The target is 1,4-dihydroxy-2-naphthoyl-CoA hydrolase from Pseudomonadota.

Target sequence: MEYEYRFQVRLHDTDHAGVVFFAHLFTHAHDAYEAFMASVGLGLGALIADGVRLPVAHADADYLLPLHHGEEVAVTLAIAELGRTSFTVAYEFRCDGELRARLRTVHVFLDTQSGRPADLPQDMRAQLGPFGLEDD

Starting binder sequence: SRRRYRLPAGGRTLVELFEIAGREYARENGIDLDETPIRISAEADPDRAFESPNAPIEDDVIVGIDDRRLTAAEVARN

Predicted starting complex, target first:
Amino acid sequence: MEYEYRFQVRLHDTDHAGVVFFAHLFTHAHDAYEAFMASVGLGLGALIADGVRLPVAHADADYLLPLHHGEEVAVTLAIAELGRTSFTVAYEFRCDGELRARLRTVHVFLDTQSGRPADLPQDMRAQLGPFGLEDD
Amino acid sequence: SRRRYRLPAGGRTLVELFEIAGREYARENGIDLDETPIRISAEADPDRAFESPNAPIEDDVIVGIDDRRLTAAEVARN
């Protein structure tokens, strides 16, 4: 399965030329990620309240084509990898079906006592699994 | 071209660090970030990583940037 998040490029997203500065795409990716996690029962607010930490250890982006003020952007989110202690989220930003950017983030599950990476909880793995990118 | 930056975060966010690195890279290479495809990345230790792209970061971050030669049309080809 894939999760879709939509946003419209606002003026505050853009530089003086009306183009979204690429670094700001990570903010929109995080908005999509937060909405996704809520939709699968892993809402970030509840996780934080329980002392769960899922820090990002790696982020990358291919910024391919510009996004302009007023454009409607479809962000598709999938789980590119489910590792032992981490998972990778892949994002594709499209306008009218045209790919404008790809982003990835790697989220690591930390043990609350040691502060070190630990195995993903089985219920978290089960909730993320349906959104994997593996094709049959 | 390609560059790697070790940035003392000093309480800055990932987005702020990418802005600093991206603007420095553009100035050094004479490119327009609005029109030049780039790939950017950041690495941090998992136990000291950042909670969100707008959360303050305490440790150094390694930011890598290069200006890709692939266009969106080339990426869209099968």
């Amino acid at each position: 399965m894939e999760y879709e998040y939509r946003f419209q490029v606002r003026l505050h997203d853009t530089d003086h030329a009306g183009v979204v500065f690429f670094a700001h795409l990570f903010t929109h990716a995080h908005d999509a990620y937060e909405a996704f996690m809520a939709s699968v029962g892993l809402g970030l607010g509840a996780l934080i309240a329980d002392g769960v930490r899922l820090p990002v250890a790696h982020a990358d982006a291919d910024y391919l084509l510009p996004l302009h003020h007023g454009e409607e952007v479809a962000v598709t989110l999938a789980i590119a990898e489910l590792g032992r202690t981490s998972f990778t989220v892949a994002y594709e930003f499209r306008c009218d079906g045209e790919l404008r950017a790809r982003l990835r983030t790697v989220h690591v599950f930390l043990d609350t006592q040691s502060g070190r990476p630990a195995d993903l909880p089985q219920d978290m793995r089960a909730q993320l699994g349906p959104f994997g990118l593996e094709d049959d | 071209s390609r560059r790697r930056y070790r940035l003392p975060a000093g309480g800055r966010t990932l987005v702020e660090l990418f802005e600093i690195a991206g603007r420095e890279y553009a100035r050094e290479n004479g490119i327009d970030l609005d029109e030049t495809p780039i790939r950017i990345s950041a690495e941090a230790d998992p136990d000291r990583a950042f909670e969100s792209p707008n959360a303050p970061i305490e440790d150094d971050v390694i930011v890598g940037i290069d200006d890709r030669r692939l266009t969106a049309a080339e990426v869209a080809r099968n």

All structures and binding effects described here were predicted by computation, and none is an experimental finding.

## Design 1

The starting binder, serving as the current lead, received Glu19Asp and Glu51Arg. Helical Glu19 had rested against target Phe21 and hydrogen-bonded to target His24, while loop residue Glu51 had formed a salt bridge with target Arg53. The design was predicted to bind more weakly and was dropped. The shorter Asp19 kept Phe21 but lost His24, and Arg51 replaced the salt bridge with a like charge. Either change could have been responsible.

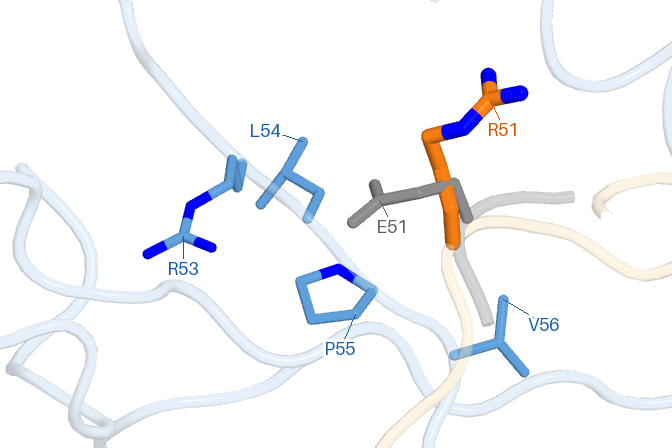
Glu51Arg is shown with target Arg53 through Val56, with the old side chain gray, the new one orange and the target's residues blue. Only one of the repeated predictions is pictured each time, with dashes for its possible hydrogen bonds; a bond that most other predictions lack is treated as absent in the text.

## Design 2

Arg48Pro and Asn54Leu changed the same loop. Arg48 had made no lasting contact, and Asn54 had hydrogen-bonded to target Thr27. Predicted binding was stronger, and this became the current lead. Pro48 settled against target Pro55 and Ala57, while Leu54 leaned on Thr27. Nonpolar contact probably suited both sites, and proline may also have stiffened the loop.

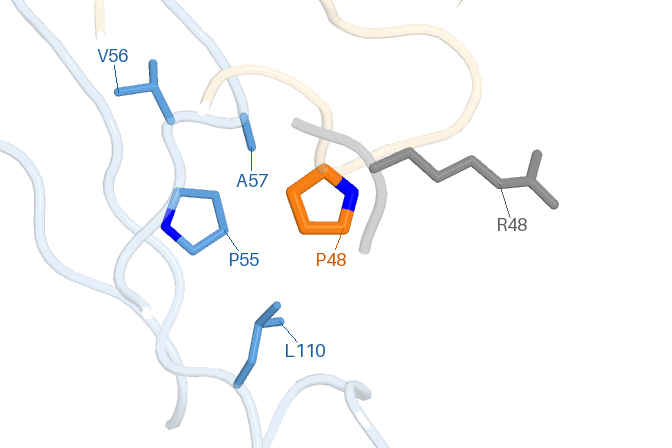
Arg48Pro is shown with target Pro55, Val56, Ala57 and Leu110.

## Design 3

Ala44Arg and Asp47Asn came next. Ala44, on the binder's second strand, had shared a backbone hydrogen bond with target Ala57, which Asp47 only grazed. The pair was predicted to weaken binding and was not kept. Neither new residue held on to the target, so the long arginine may have unsettled the end of the strand.

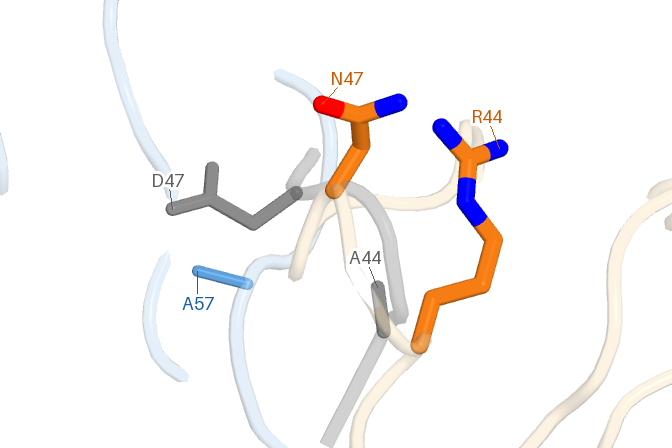
Ala44Arg and Asp47Asn are shown with target Ala57.

## Design 4

Pro37Val altered a loop residue lying against target Leu64, and Glu51Gln neutralized the partner of target Arg53. The design scored below the current lead. Val37 still met Leu64, but binder Leu70 and Val75 no longer did, and Gln51 made only glancing contacts. Losing the charge pair or proline's rigidity could explain the result.

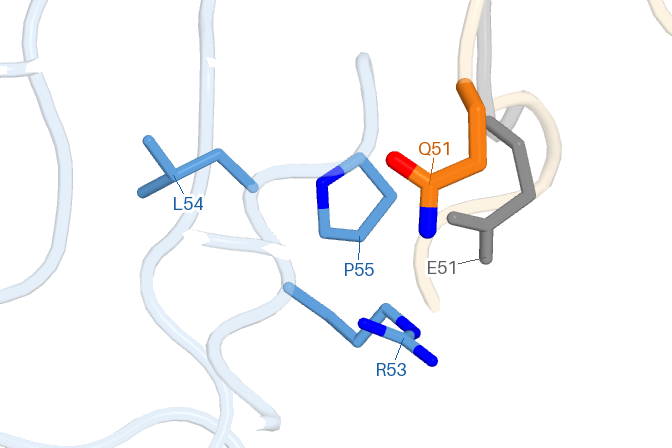
Glu51Gln is shown with target Arg53, Leu54 and Pro55.

## Design 5

This design combined Arg23Phe, Glu43His, Leu54His and Asn78Val. The original residues had touched target Phe21, His58, Thr27 and Arg102, respectively. It was predicted to bind worse and was set aside. Phe23 kept the Phe21 contact and His54 hydrogen-bonded to Thr27, but His43 and Val78 only brushed the target. The new hydrogen bond apparently did not offset the contacts lost.

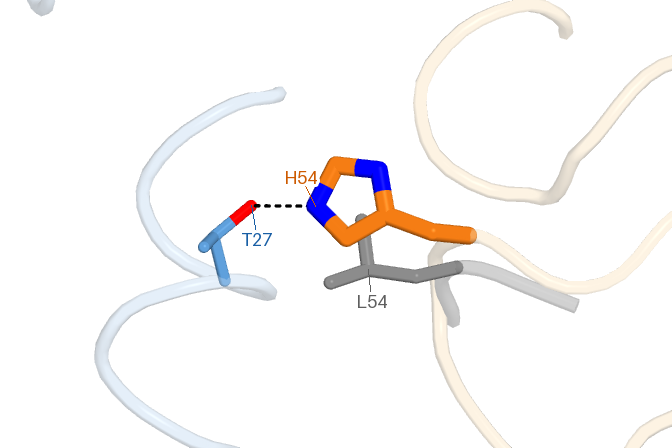
Leu54His is shown with target Thr27.

## Design 6

Phe18Leu, Asp34Ser, Asp47Asn and Asp67Val were introduced together. Phe18 had lain against target Phe26 and Asp34 against target Val19, while Asp47 had skimmed target Ala57 and Asp67 had no stable partner. The design was predicted to bind far more tightly and became the current lead.

Leu18 and Ser34 preserved the earlier contacts, and Val67 remained unengaged. Asn47 now lay against Ala57 and hydrogen-bonded to its backbone, although binder Ala44 lost its own bond there. Ser34 may have relieved repulsion from target Asp15, which had been near Asp34 in the starting structure. No mutation can take sole credit, and Asp47Asn had also appeared in design 3 without forming this bond, so its effect seemed to depend on context.

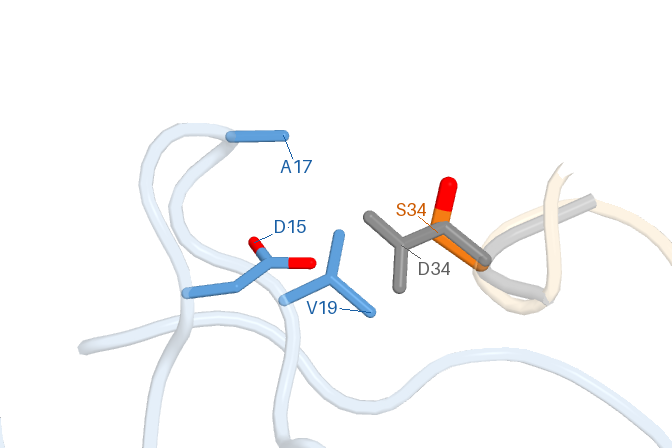
Asp34Ser is shown with target Asp15, Ala17 and Val19.

## Design 7

Pro37Phe and Glu51Ile placed hydrophobic side chains where the binder had contacted target Leu64 and Arg53. Predicted binding was much weaker, and both were discarded. Phe37 kept Leu64 and gained a backbone bond to target Tyr63, while Ile51 moved toward target Leu44 and Ile48. The salt bridge vanished, as did contacts with target Val19, Phe22 and Phe26, suggesting that the binder had shifted at the expense of its hydrophobic core contacts.

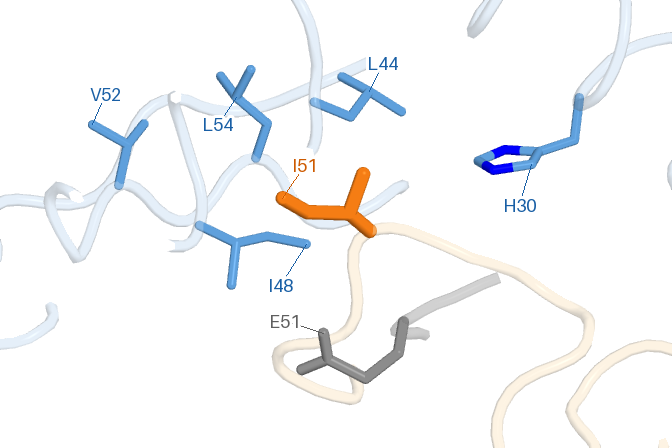
Glu51Ile is shown with target His30, Leu44, Ile48, Val52 and Leu54, with the old binder superimposed on the new pose.

## Design 8

Ile38Met and Ala44Val changed opposite ends of the second strand. Ile38 had touched target Phe22 and paired with the backbone of target Tyr63, whereas Ala44 now hardly reached target Ala57. The design scored far below the current lead. Met38 retained the backbone pairing but lost Phe22, and Val44 bonded to the Ala57 backbone while binder Asn47 lost its bond there. Flexible methionine may have filled the space beside the aromatic ring less well than branched isoleucine.

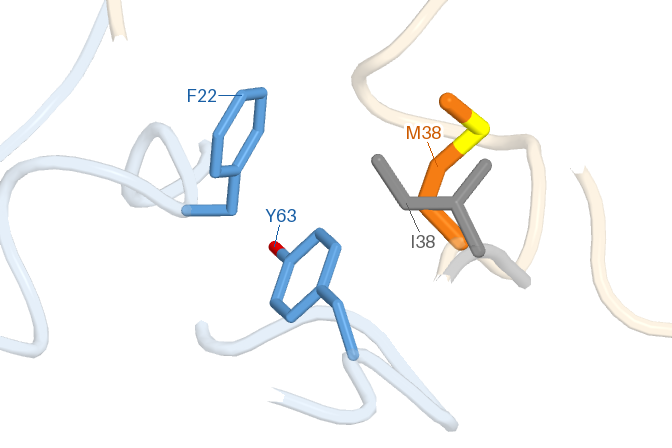
Ile38Met is shown with target Phe22 and Tyr63.

## Design 9

The mutations were Val15Ala, Ala49Val, Glu51Lys and Leu54Asp. Val15 had contacted target Ala23, Ala49 had grazed target Val56, Glu51 had paired with target Arg53, and Leu54 had covered target Thr27. The combination was predicted to weaken binding greatly and was rejected. Ala15 and Val49 kept similar contacts, but Lys51 lost the salt bridge and Asp54 scarcely reached Thr27. The altered loop charges were plausible causes.

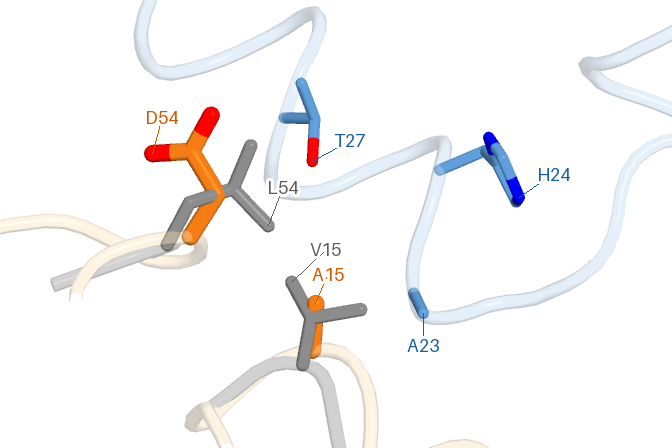
Val15Ala and Leu54Asp are shown with target Ala23, His24 and Thr27.

## Design 10

Leu18Gln and Ile40Tyr changed the residues facing target Phe26 and Phe22, respectively. The design was predicted to bind much worse, leaving the current lead in place. Polar Gln18 made only faint contacts. Tyr40 reached both rings and kept its backbone bond to target Ala61, but binder Ile38 lost Phe22. The tyrosine may have crowded its neighbor, while glutamine probably suited the aromatic surface poorly.

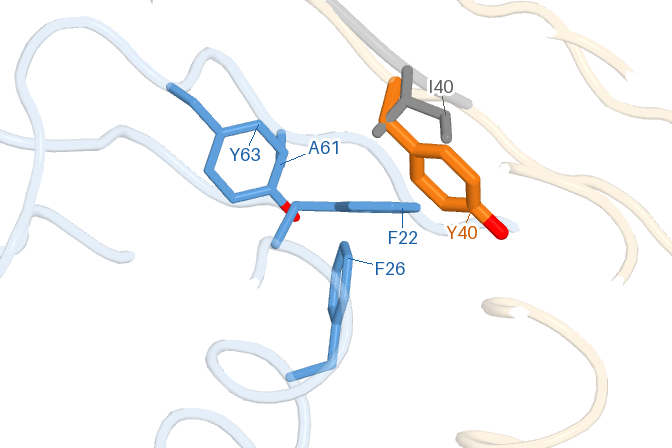
Ile40Tyr is shown with target Phe22, Phe26, Ala61 and Tyr63.

## Design 11

Leu18Ile and Ile40Leu swapped isomers at the same positions beside target Phe26 and Phe22. Predicted binding was far weaker, and neither was retained. Ile18 lost touch with the target. Leu40 preserved the Phe22 contact and backbone pairing, but binder Ile38 again lost Phe22. Since hydrophobicity hardly changed, side-chain shape probably mattered here.

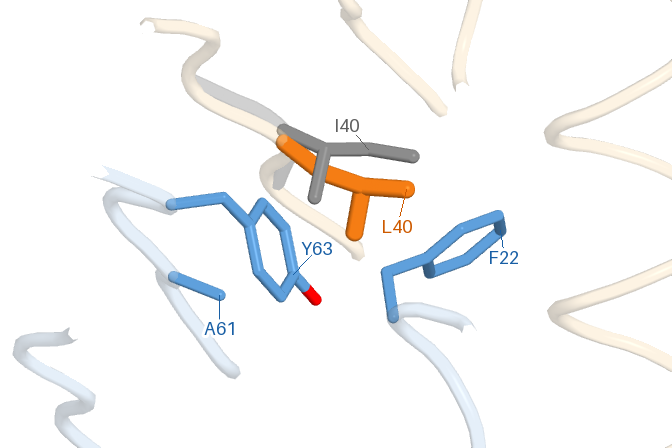
Ile40Leu is shown with target Phe22, Ala61 and Tyr63.

## Design 12

This design carried Glu43Ile, Phe50Asp, Glu51Leu and Leu70Glu. Glu43 had hydrogen-bonded to target His58, Phe50 had met target Val56 through backbone and side chain, Glu51 had paired with target Arg53, and Leu70 had touched target Asp62. It scored well below the current lead, by a large margin. Ile43 lost its hydrogen bond, Glu70 disengaged, and Leu51 took over the backbone pairing with Val56 as Asp50 moved against target Pro55. The loop seemed to have slipped out of register, which may also have cost binder Asn47 its hold on target Ala57.

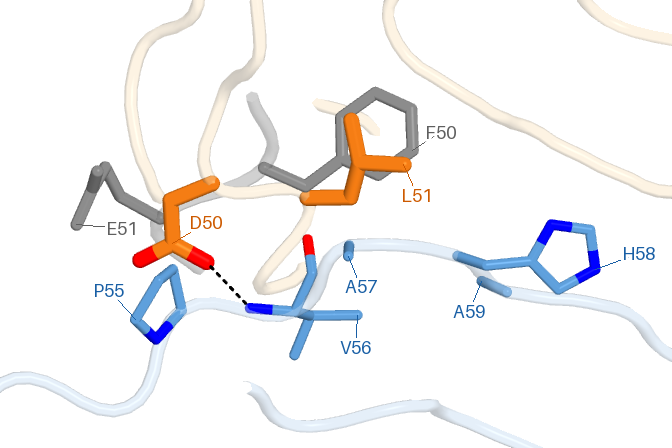
Glu51Leu and Phe50Asp are shown with target Pro55 through Ala59, with the old binder overlaid on the new pose.

## Design 13

Ser41Tyr, Pro48Phe, Phe50Trp and Glu51Gln were tested together. Ser41 had touched target Asp60, and Pro48 had nestled among target Pro55, Ala57, Val108 and Leu110. Phe50 and Glu51 had engaged target Val56 and Arg53. The design was predicted to bind more weakly and was dropped. Tyr41 additionally reached target His58 and Trp50 kept Val56, but Phe48 left proline's niche and Gln51 lost the salt bridge. Added bulk apparently could not make up for these losses.

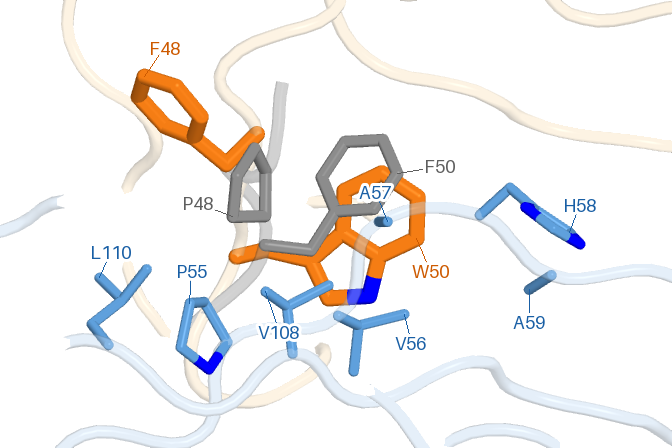
Pro48Phe and Phe50Trp are shown with target Pro55 through Ala59, Val108 and Leu110.

## Design 14

The next mutations were Leu33Met, Ile40Val, Ala42Thr and Phe50Ile. Leu33 had touched target Phe21 and Phe22, Ile40 had also met Phe22, Ala42 had paired with the backbone of target Ala59, and Phe50 had lain on target Val56. Predicted binding was weaker, so the current lead stood. Met33 added target Tyr63, Val40 kept its contacts, and Thr42 gained hydrogen bonds to target His58 and Ala59. However, binder Glu43 lost His58 and Ile50 held Val56 only through the backbone. Thr42 may simply have displaced an existing partner.

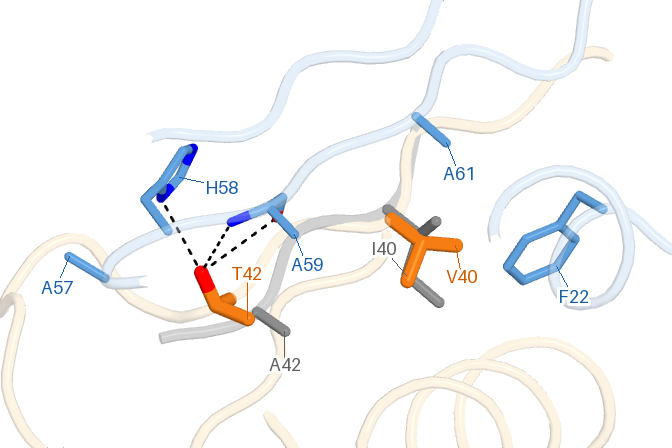
Ile40Val and Ala42Thr are shown with target Phe22, Ala57, His58, Ala59 and Ala61.

## Design 15

Arg23Lys changed a helix residue resting on target Phe21, and Asn47Pro replaced the loop residue bonded to the target Ala57 backbone. The pair was predicted to bind far worse and was discarded. Lys23 made no persistent contact, perhaps because lysine lacks arginine's flat guanidinium group for lying against a ring. Pro47, which cannot donate a hydrogen bond, only skimmed Ala57.

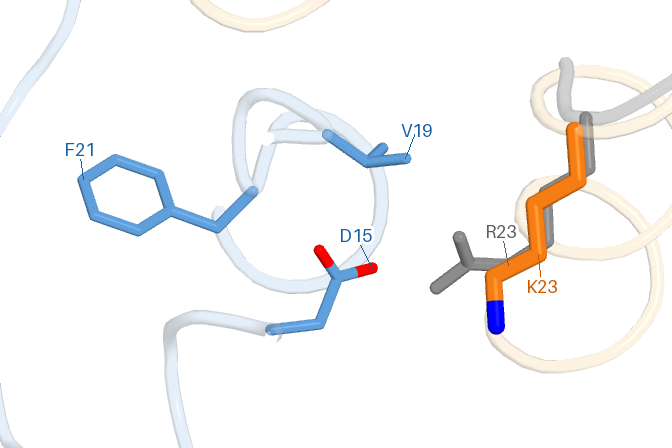
Arg23Lys is shown with target Asp15, Val19 and Phe21.

## Design 16

Glu19Arg, Ser41Ala, Ala49Ser and Glu51Gln were combined. Glu19 had engaged target Phe21 and His24, Ser41 had touched target Asp60, Ala49 had brushed target Val56, and Glu51 had paired with target Arg53. The design scored far below the current lead and was not kept. Arg19 and Ala41 preserved their contacts, Ser49 came away, and Gln51 touched Arg53 without a salt bridge. Binder Asn47 lost target Ala57 and Pro48 lost target Pro55, pointing to loop rearrangement as a possible cause.

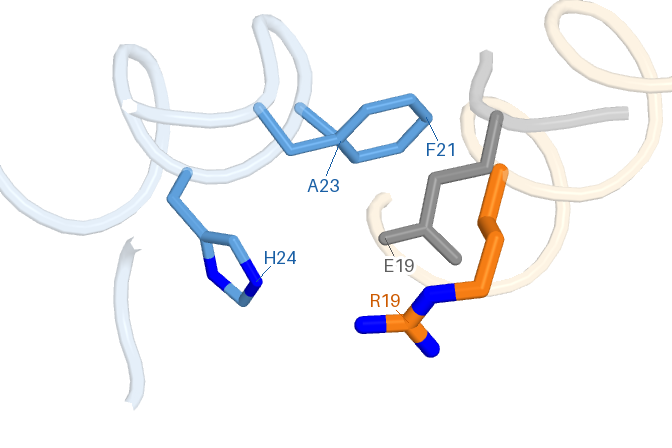
Glu19Arg is shown with target Phe21, Ala23 and His24.

## What the predictions favor

Design 6 was the best overall, with a confidently modelled interface and far stronger predicted binding than the start. It carried Phe18Leu, Asp34Ser, Asp47Asn, Arg48Pro, Asn54Leu and Asp67Val.

Final binder sequence: SRRRYRLPAGGRTLVELLEIAGREYARENGIDLSETPIRISAEADPNPAFESPLAPIEDDVIVGIDVRRLTAAEVARN

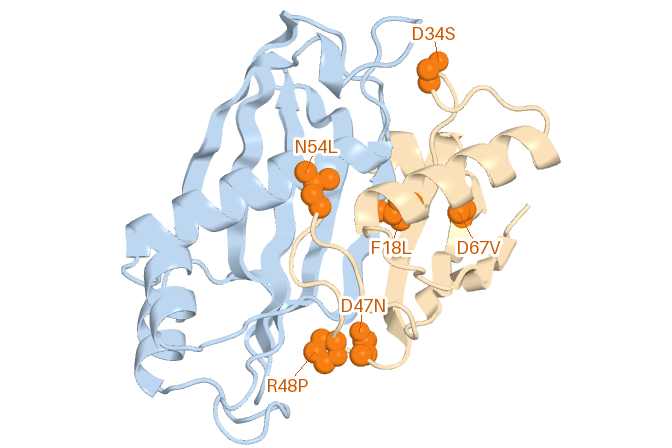
The final complex is shown with the target pale blue, the binder pale orange and the side chains that differ from the start as orange spheres.

The predictions favored a binder strand paired edge to edge with the target, joining binder Ile38, Ile40 and Ala42 to target Tyr63, Ala61 and Ala59. Alongside it, binder Arg39 formed a salt bridge with target Asp62, and Glu43 hydrogen-bonded to target His58. Target Phe21, Phe22 and Phe26 were best covered by closely fitting side chains: binder Leu18, Leu33, Ile38 and Ile40, with Glu19 and Arg23 against Phe21 and neutral Ser34 nearby.

In the binder's loop, the predictions favored a hydrogen-bonding amide at 47, compact proline at 48, an aromatic ring at 50, an acid at 51 facing target Arg53, and leucine at 54 over target Thr27. Every design that replaced Glu51 had weaker predicted binding, although each also carried other mutations. With that same caution, the changes to avoid were removing this charge, reshaping the side chains against the aromatic patch, and adding bulk or hydrogen bonds that displaced established contacts.